Engineer: The target is translation initiation factor 2D from Tetraselmis sp. GSL018, possibly just one domain of it. The binder is an 85-residue minibinder.

Target sequence: MLPQQLISRGSVRVLKKGNLSPISIQTKKRQGNKKVTCVVGLETFAVDPKQFANRVQRRFACSASYDELEGSKNKNHYEIVIQGDKATQIAHLLMDDYGVPQKFISNADACSRKGK

Starting binder: SSPSEEARRVFERILRMMRENGEVDLIEVMKMIGSYKDPEKVLSNLINILKENRKEVIRVLGSKSAYEFLVEYFENALEKIKAMQ

In silico complex, binder last:
Amino acid sequence: MLPQQLISRGSVRVLKKGNLSPISIQTKKRQGNKKVTCVVGLETFAVDPKQFANRVQRRFACSASYDELEGSKNKNHYEIVIQGDKATQIAHLLMDDYGVPQKFISNADACSRKGK
Amino acid sequence: SSPSEEARRVFERILRMMRENGEVDLIEVMKMIGSYKDPEKVLSNLINILKENRKEVIRVLGSKSAYEFLVEYFENALEKIKAMQ
Repeated sequence: MLPQQLISRGSVRVLKKGNLSPISIQTKKRQGNKKVTCVVGLETFAVDPKQFANRVQRRFACSASYDELEGSKNKNHYEIVIQGDKATQIAHLLMDDYGVPQKFISNADACSRKGK
Repeated sequence: SSPSEEARRVFERILRMMRENGEVDLIEVMKMIGSYKDPEKVLSNLINILKENRKEVIRVLGSKSAYEFLVEYFENALEKIKAMQ
């Protein structure tokens, strides 16, 4: 019972054979001051893109959508597009709620955060 | 059965899943662990078995990164179980 309770809160569901590509979180600039946060690679851990987008919308009160990436090599690969600059919050969501270790999250915004 | 024997069964099931299916169903593994009388001890023993057999587990999982993920996944689960007590 106790381990099932831990599992049912959106935990990572499968471990696939081979190298694990990290989940990529990247903030991109739009017109003016607007930003979006793009997440790719959820399929490495079998995280459902629709459920993830819905979780993000409820947690951060923002719009979030998902689209399948183009190309035959990207079949069943999705990009999640999230309103605003949410890279830090998304990284914490993946670590805290989904159980993704930090080393498997590539957050380019965090890498570029060194004081300029 | 003892927690040590139960952990060995889980360990062998994980390797079988990877060999047969190319993936480990982590939900099914945690359900199996939770079905035992003392899931905390089973999980603790499983982590030790994974570490004692690191080379074989890396070979079966296909990468060091998959091994590191699996160990950390179970270590995080163990800490959550302890915090609930």

Where does it sit?

Analyst: Along the target's N-terminal stretch, from the helix holding Leu6 through the strand holding Leu15 to Leu20, and against the loop holding Pro101 and Phe104. All structures and binding changes here are computed by a structure prediction model that scores each variant's interface, and none is measured.

Engineer: Each step edits the incumbent, the best design so far. What does Gly34→Leu do?

Analyst: It leaves the score essentially level. Gly34, in the binder's second helix, only grazes target Pro3, while leucine reaches target Ile7, and binder Ala66 settles against target Leu20. The added packing brings no clear benefit, so the starting design stays.

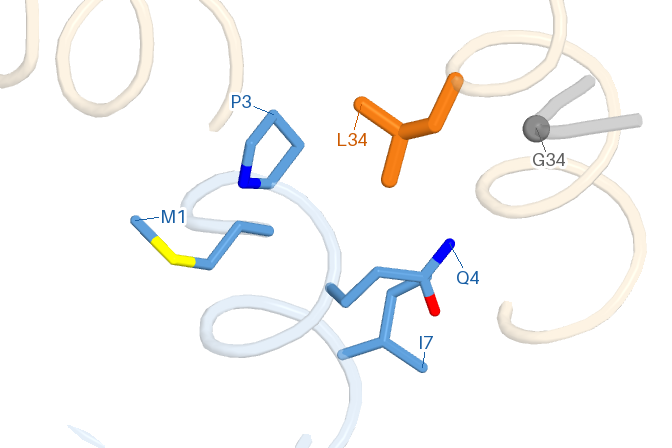
Gly34→Leu near target Pro3 and Ile7, with the old side chain in gray, the new in orange and target residues in blue. Dashes in these pictures mark polar contacts in a single prediction; the discussion ignores those that don't recur across predictions.

Engineer: And Ala66→Val?

Analyst: It underperforms in silico and is dropped. Ala66, in the fourth helix, lies just within reach of target Leu15, Gly18 and Leu20. The variant has no reliable placement on the target, so I can only infer that a branched side chain crowds this spot.

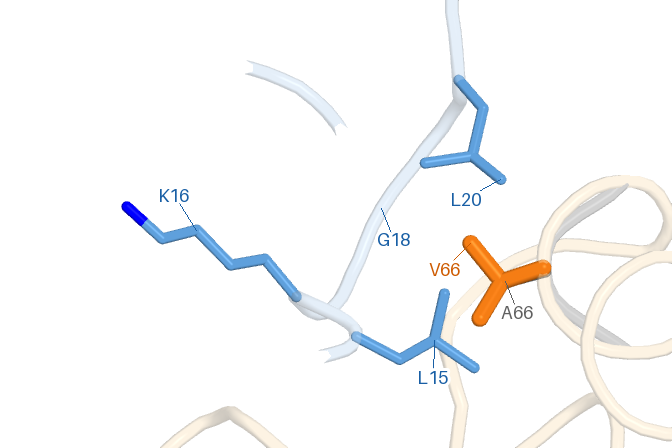
Ala66→Val with target Leu15, Gly18 and Leu20.

Engineer: What about Val24→Ala + Phe69→Glu + Glu72→Arg?

Analyst: That is predicted to weaken binding greatly, and the complex becomes uncertain. In the incumbent, Val24 pairs its strand backbone with target Leu15, Glu72 rests on target Pro101, and Phe69 fills a hydrophobic patch of target Val12, Leu15, Leu20, Phe45, Pro101 and Phe104. Burying a charge there is probably costly, though any of these edits could contribute. None is kept.

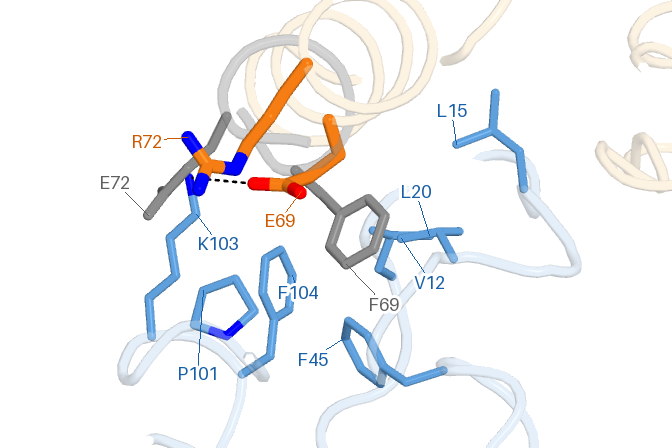
Phe69→Glu + Glu72→Arg with target Leu15, Phe45, Pro101, Lys103 and Phe104.

Engineer: How does Leu61→Phe fare?

Analyst: About even, so the incumbent stands. In the third helix, either side chain lies against target Leu15 while the backbone hydrogen-bonds to target Gly18. Binder Ala66 gains target Leu20 and binder Tyr73 bonds to target Val12's backbone, but binder Met18 and Leu26 lose target Leu15 and Val14, respectively. The gains and losses may cancel.

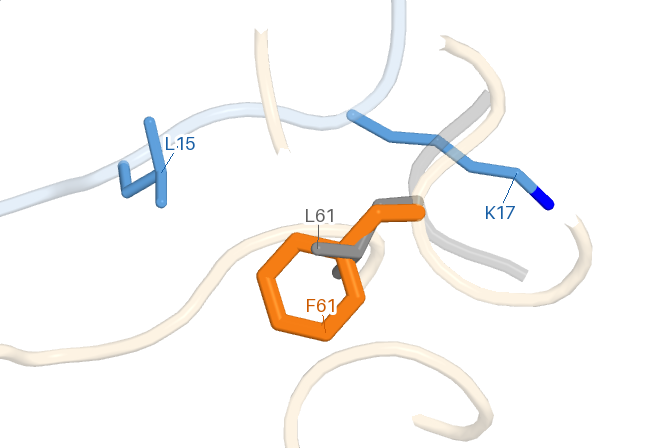
Leu61→Phe beside target Leu15 and Lys17.

Engineer: What happens with Phe69→Val?

Analyst: It is far inferior by the score and is discarded. No dependable docking remains, and this time the loss belongs to position 69 alone. Valine is hydrophobic too, but probably too short to span the patch from target Leu15 to Phe104 as the ring does.

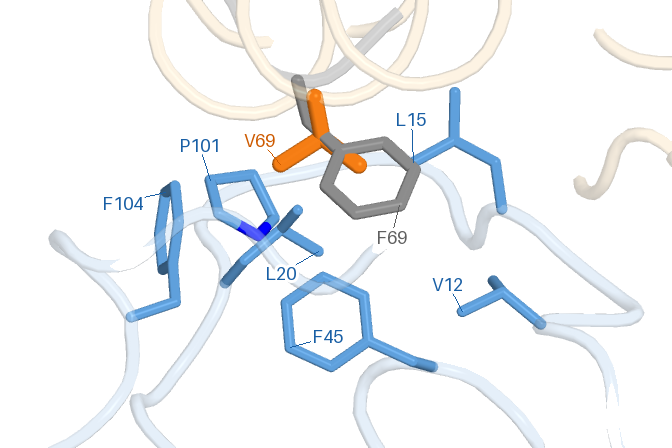
Phe69→Val amid target Val12, Leu15, Leu20, Phe45, Pro101 and Phe104.

Engineer: And Lys31→His + Ser65→Arg + Leu70→Thr?

Analyst: The set underperforms in silico and is left behind. Lys31 only brushes target Ile7, but Ser65 hydrogen-bonds to target Leu20's backbone and touches Phe104, while Leu70 covers target Leu15. The new arrangement is unresolved. Arginine may be too bulky and threonine too small and polar, but their effects can't be separated.

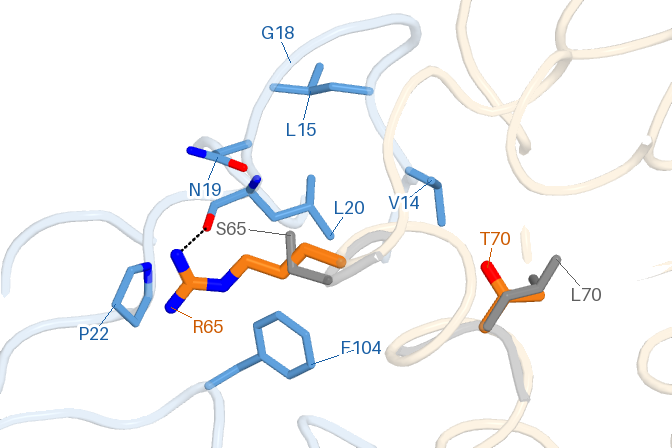
Ser65→Arg + Leu70→Thr near target Leu15, Asn19, Leu20 and Phe104.

Engineer: What does Ala77→Asn give?

Analyst: No real change in the score, and it isn't adopted. Both residues, in the fourth helix, scarcely reach target Leu6, and binder Met18 slips off target Lys16. A small polar group seems to offer the nearby leucine little.

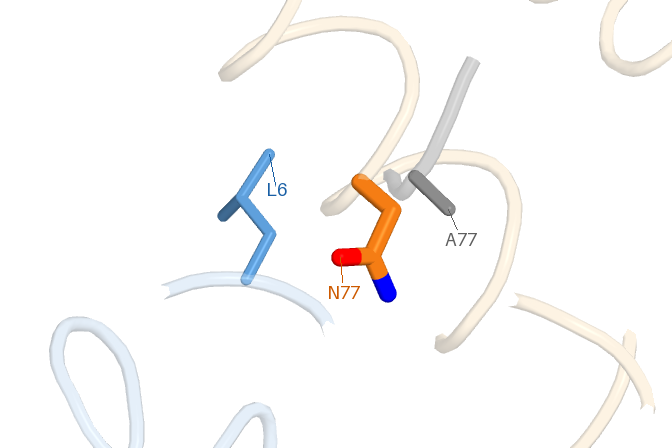
Ala77→Asn beside target Leu6.

Engineer: How about Gly34→Ser + Leu61→Val + Ile81→Lys?

Analyst: Together they are predicted to weaken binding, so the incumbent holds. Gly34 has little contact to lose, but Leu61 leans on target Leu15 and Ile81 on target Leu6. Shortening one and charging the other could erode both hydrophobic contacts, although the modelled complex is too uncertain to show it.

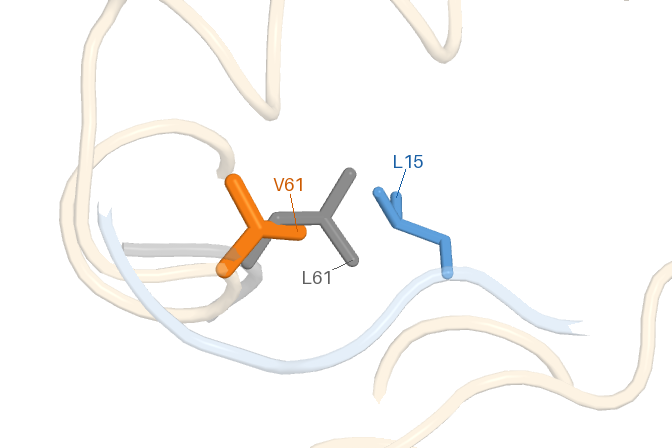
Leu61→Val beside target Leu15.

Engineer: And Gly22→His + Ser63→Gly + Glu68→Lys?

Analyst: Inferior by the score, and not kept. In the incumbent's loops, Gly22 bonds to target Lys17 through the backbone, and Ser63 bonds to target Gly18 and touches Asn19. Glu68, in the fourth helix, forms a salt bridge with target Lys103. The variant lacks a trustworthy position, but losing the serine hydroxyl and facing lysine with lysine are both plausible costs.

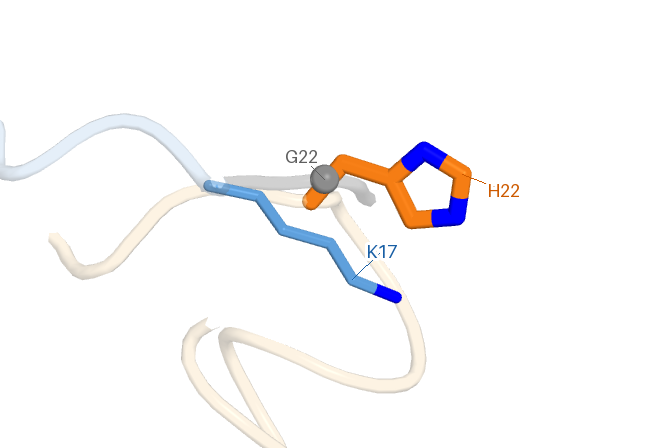
Gly22→His beside target Lys17.

Engineer: What comes of Gly22→Asp + Lys31→Arg + Ala77→Phe?

Analyst: This outperforms the incumbent in silico and replaces it. Asp22 keeps the backbone bond to target Lys17 and adds packing and a salt bridge with it. Phe77 lies against target Leu6, which alanine hardly reached, while Arg31 finds no steady partner. Binder Tyr73 gains a bond to target Val12's backbone, and binder Glu23 leaves target Lys16. The charge pair and the ring are both likely contributors, but neither is tested alone.

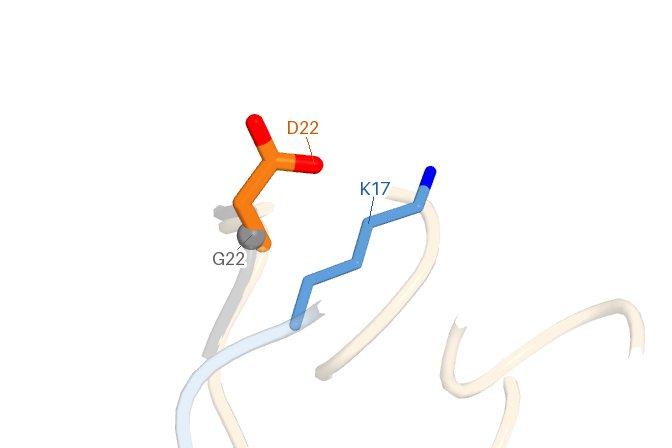
Gly22→Asp beside target Lys17.

Engineer: On that background, what does Glu68→Asp do?

Analyst: It is effectively a tie, so Glu68 stays. The shorter acid still bridges to target Lys103, suggesting that charge matters more than length here. Binder Lys64 also comes near that like-charged lysine, and binder Pro39 loses target Met1.

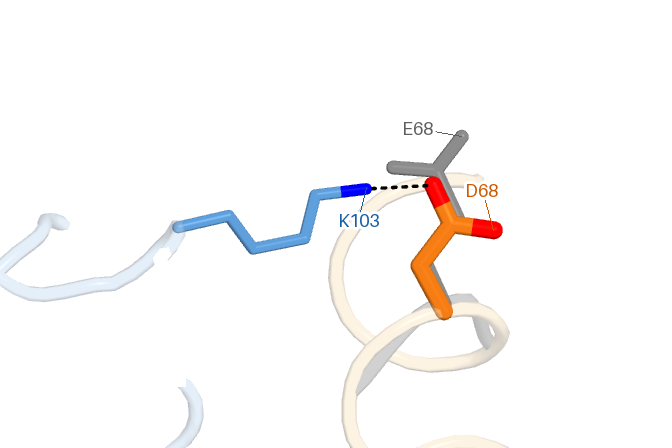
Glu68→Asp beside target Lys103.

Engineer: And Met18→Ala + Met30→Val + Val60→Ile?

Analyst: The score hardly moves, and the incumbent remains. Ala18, in the first helix, keeps target Lys17 but gives up Leu15 and Lys16. Val30 holds target Ile7 and trades Leu2 for Pro3, while position 60 still only skims target Lys17. Binder Pro39 and Phe77 pick up target Pro3 as Tyr73's bond and some N-terminal contacts disappear. Neither methionine looks essential in this combination.

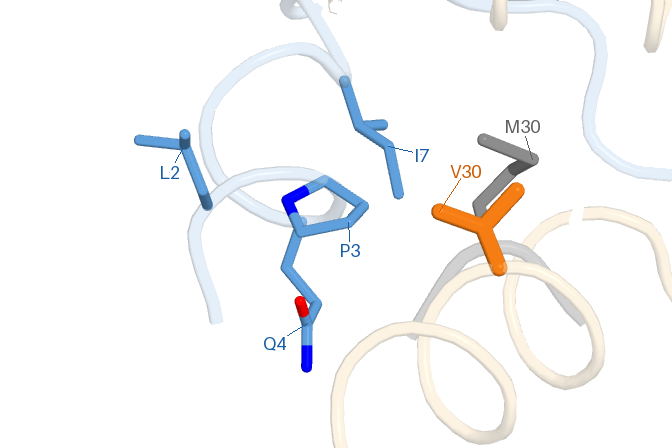
Met30→Val with target Leu2, Pro3 and Ile7.

Engineer: What about Val24→Leu + Val60→Asp + Glu68→Met?

Analyst: Binding is predicted to weaken, so these are set aside. Leu24 keeps the strand pairing and adds side-chain contact with target Leu15, but binder Leu61 loses its own hold on that residue. Asp60 remains at the fringe of target Lys17. Met68 touches target Lys103 but cannot form the salt bridge. That lost charge pair or competition around Leu15 could be responsible.

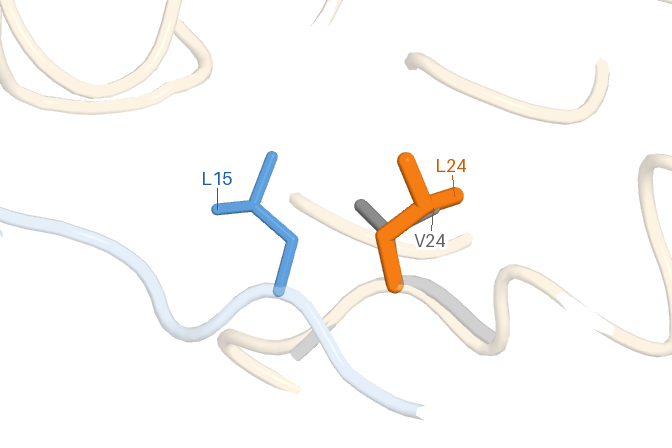
Val24→Leu beside target Leu15.

Engineer: How does Gly34→Leu fare on the present incumbent?

Analyst: It is superior by the score and is carried forward. Glycine only grazes target Met1 and Leu2, whereas leucine nestles against target Leu6 and Ile7, though binder Pro39 loses target Met1. The same edit was neutral earlier, when it reached Ile7 without Leu6. With Phe77 now also on Leu6, it may complete a hydrophobic cluster.

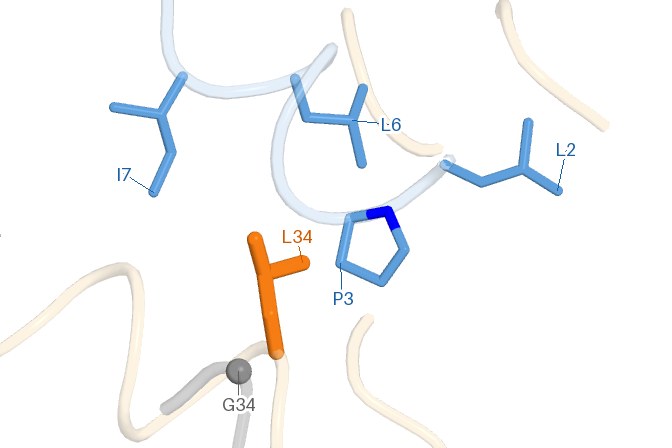
Gly34→Leu with target Leu2, Leu6 and Ile7.

Engineer: And Leu61→Phe on this one?

Analyst: It is predicted to strengthen binding and joins the incumbent. Its own partners are still target Leu15 and Gly18. Elsewhere, binder Asp25 gains packing and a salt bridge with target Arg13, and binder Phe69 trades target Val12 for Val100. Binder Met18 and Leu26 again lose target Leu15 and Val14. The larger ring may reseat the interface, and the Arg13 bridge, not gained when this edit was neutral, could explain the difference.

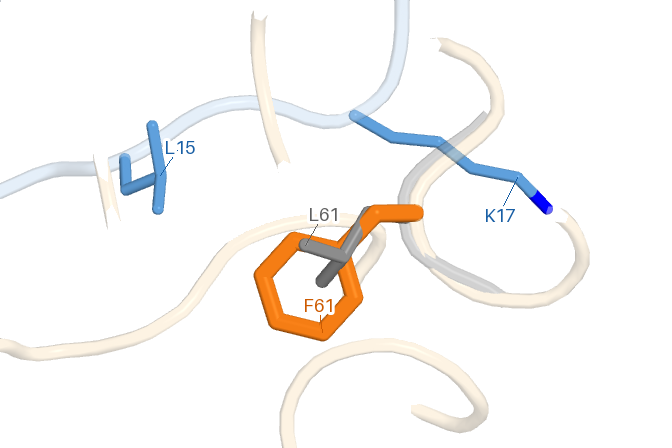
Leu61→Phe beside target Leu15 and Lys17.

Engineer: What does Lys80→Gln do?

Analyst: It underperforms by a wide margin in silico, so lysine stays. By now Lys80, in the fourth helix, hydrogen-bonds to target Asp96's backbone, whereas glutamine rests on target Leu6 instead. The bridge from binder Asp25 to target Arg13 also goes, as does binder Pro39's contact with target Leu2. New contacts from binder Met18, Arg31 and Met84 don't compensate. Lysine's reach and charge probably suit that backbone carbonyl.

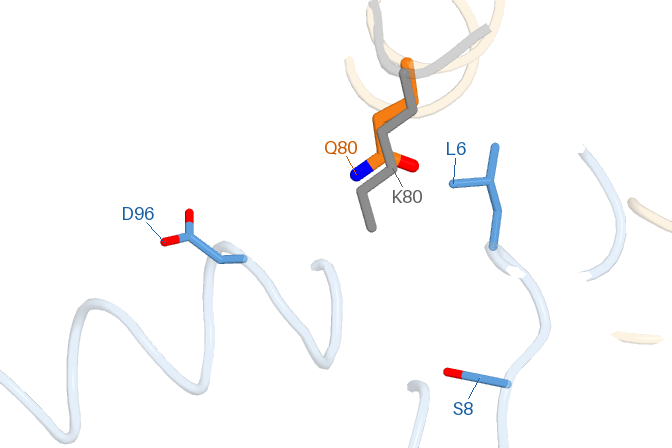
Lys80→Gln with target Leu6, Ser8 and Asp96.

Engineer: And Glu72→Ala?

Analyst: The variant is inferior by the score and is dropped. Glu72 lies against target Pro101 and Lys103 and forms a salt bridge with the lysine. Alanine keeps only Pro101, and binder Phe69 loses target Val100. The acid appears to help hold this target loop in place.

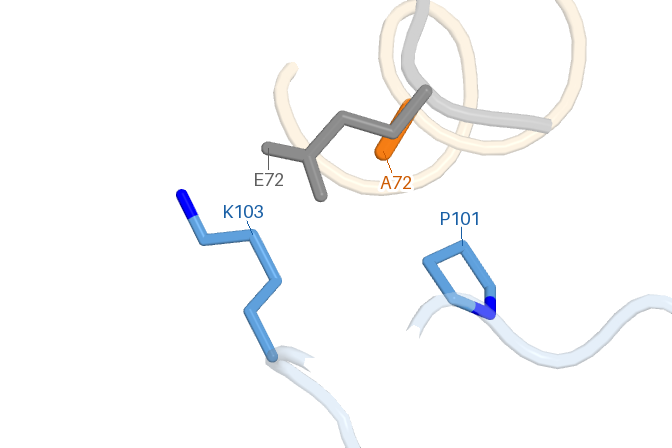
Glu72→Ala with target Pro101 and Lys103.

Engineer: Which design comes out best overall?

Analyst: The one carrying Gly22→Asp + Lys31→Arg + Gly34→Leu + Leu61→Phe + Ala77→Phe. It far outperforms the start in silico, with a confidently predicted interface.

Final binder: SSPSEEARRVFERILRMMRENDEVDLIEVMRMILSYKDPEKVLSNLINILKENRKEVIRVFGSKSAYEFLVEYFENFLEKIKAMQ

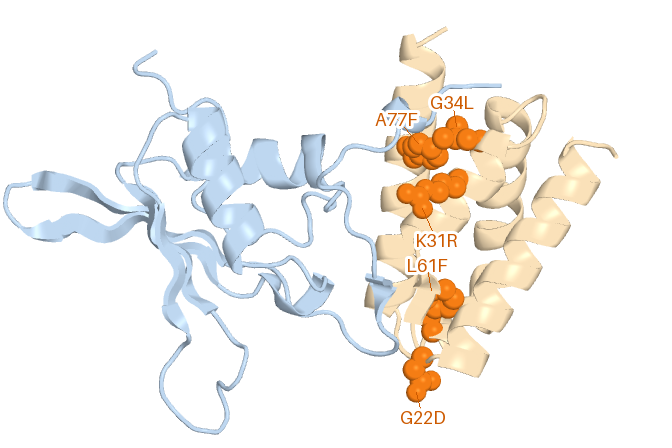
The final complex, with the target in pale blue, the binder in pale orange and side chains that differ from the start as orange spheres.

Engineer: So what does this target want from a binder?

Analyst: The predictions favor a large aromatic at binder position 69, in the patch around target Leu20, Phe45 and Phe104, with Phe61 and Leu70 covering target Leu15. Leu34 and Phe77 supply hydrophobic bulk at target Leu6 and Ile7, although the gains at 34 and 61 depend on the rest of the design. Binder backbone bonds from positions 22, 24 and 26 run along target Lys17, Leu15 and Arg13.

Around that core, the favored design sets acids against the target's basic residues: Asp22 at Lys17, Asp25 at Arg13, and Glu68 and Glu72 at Lys103. It keeps Lys80 for target Asp96's backbone and small residues at 63, 65 and 66. The predictions most clearly argue against shrinking Phe69, replacing Lys80 with glutamine, stripping the acid from 72 or putting valine at 66. Evidence from combined edits also cautions against charges at hydrophobic contacts and positive residues facing target Lys103.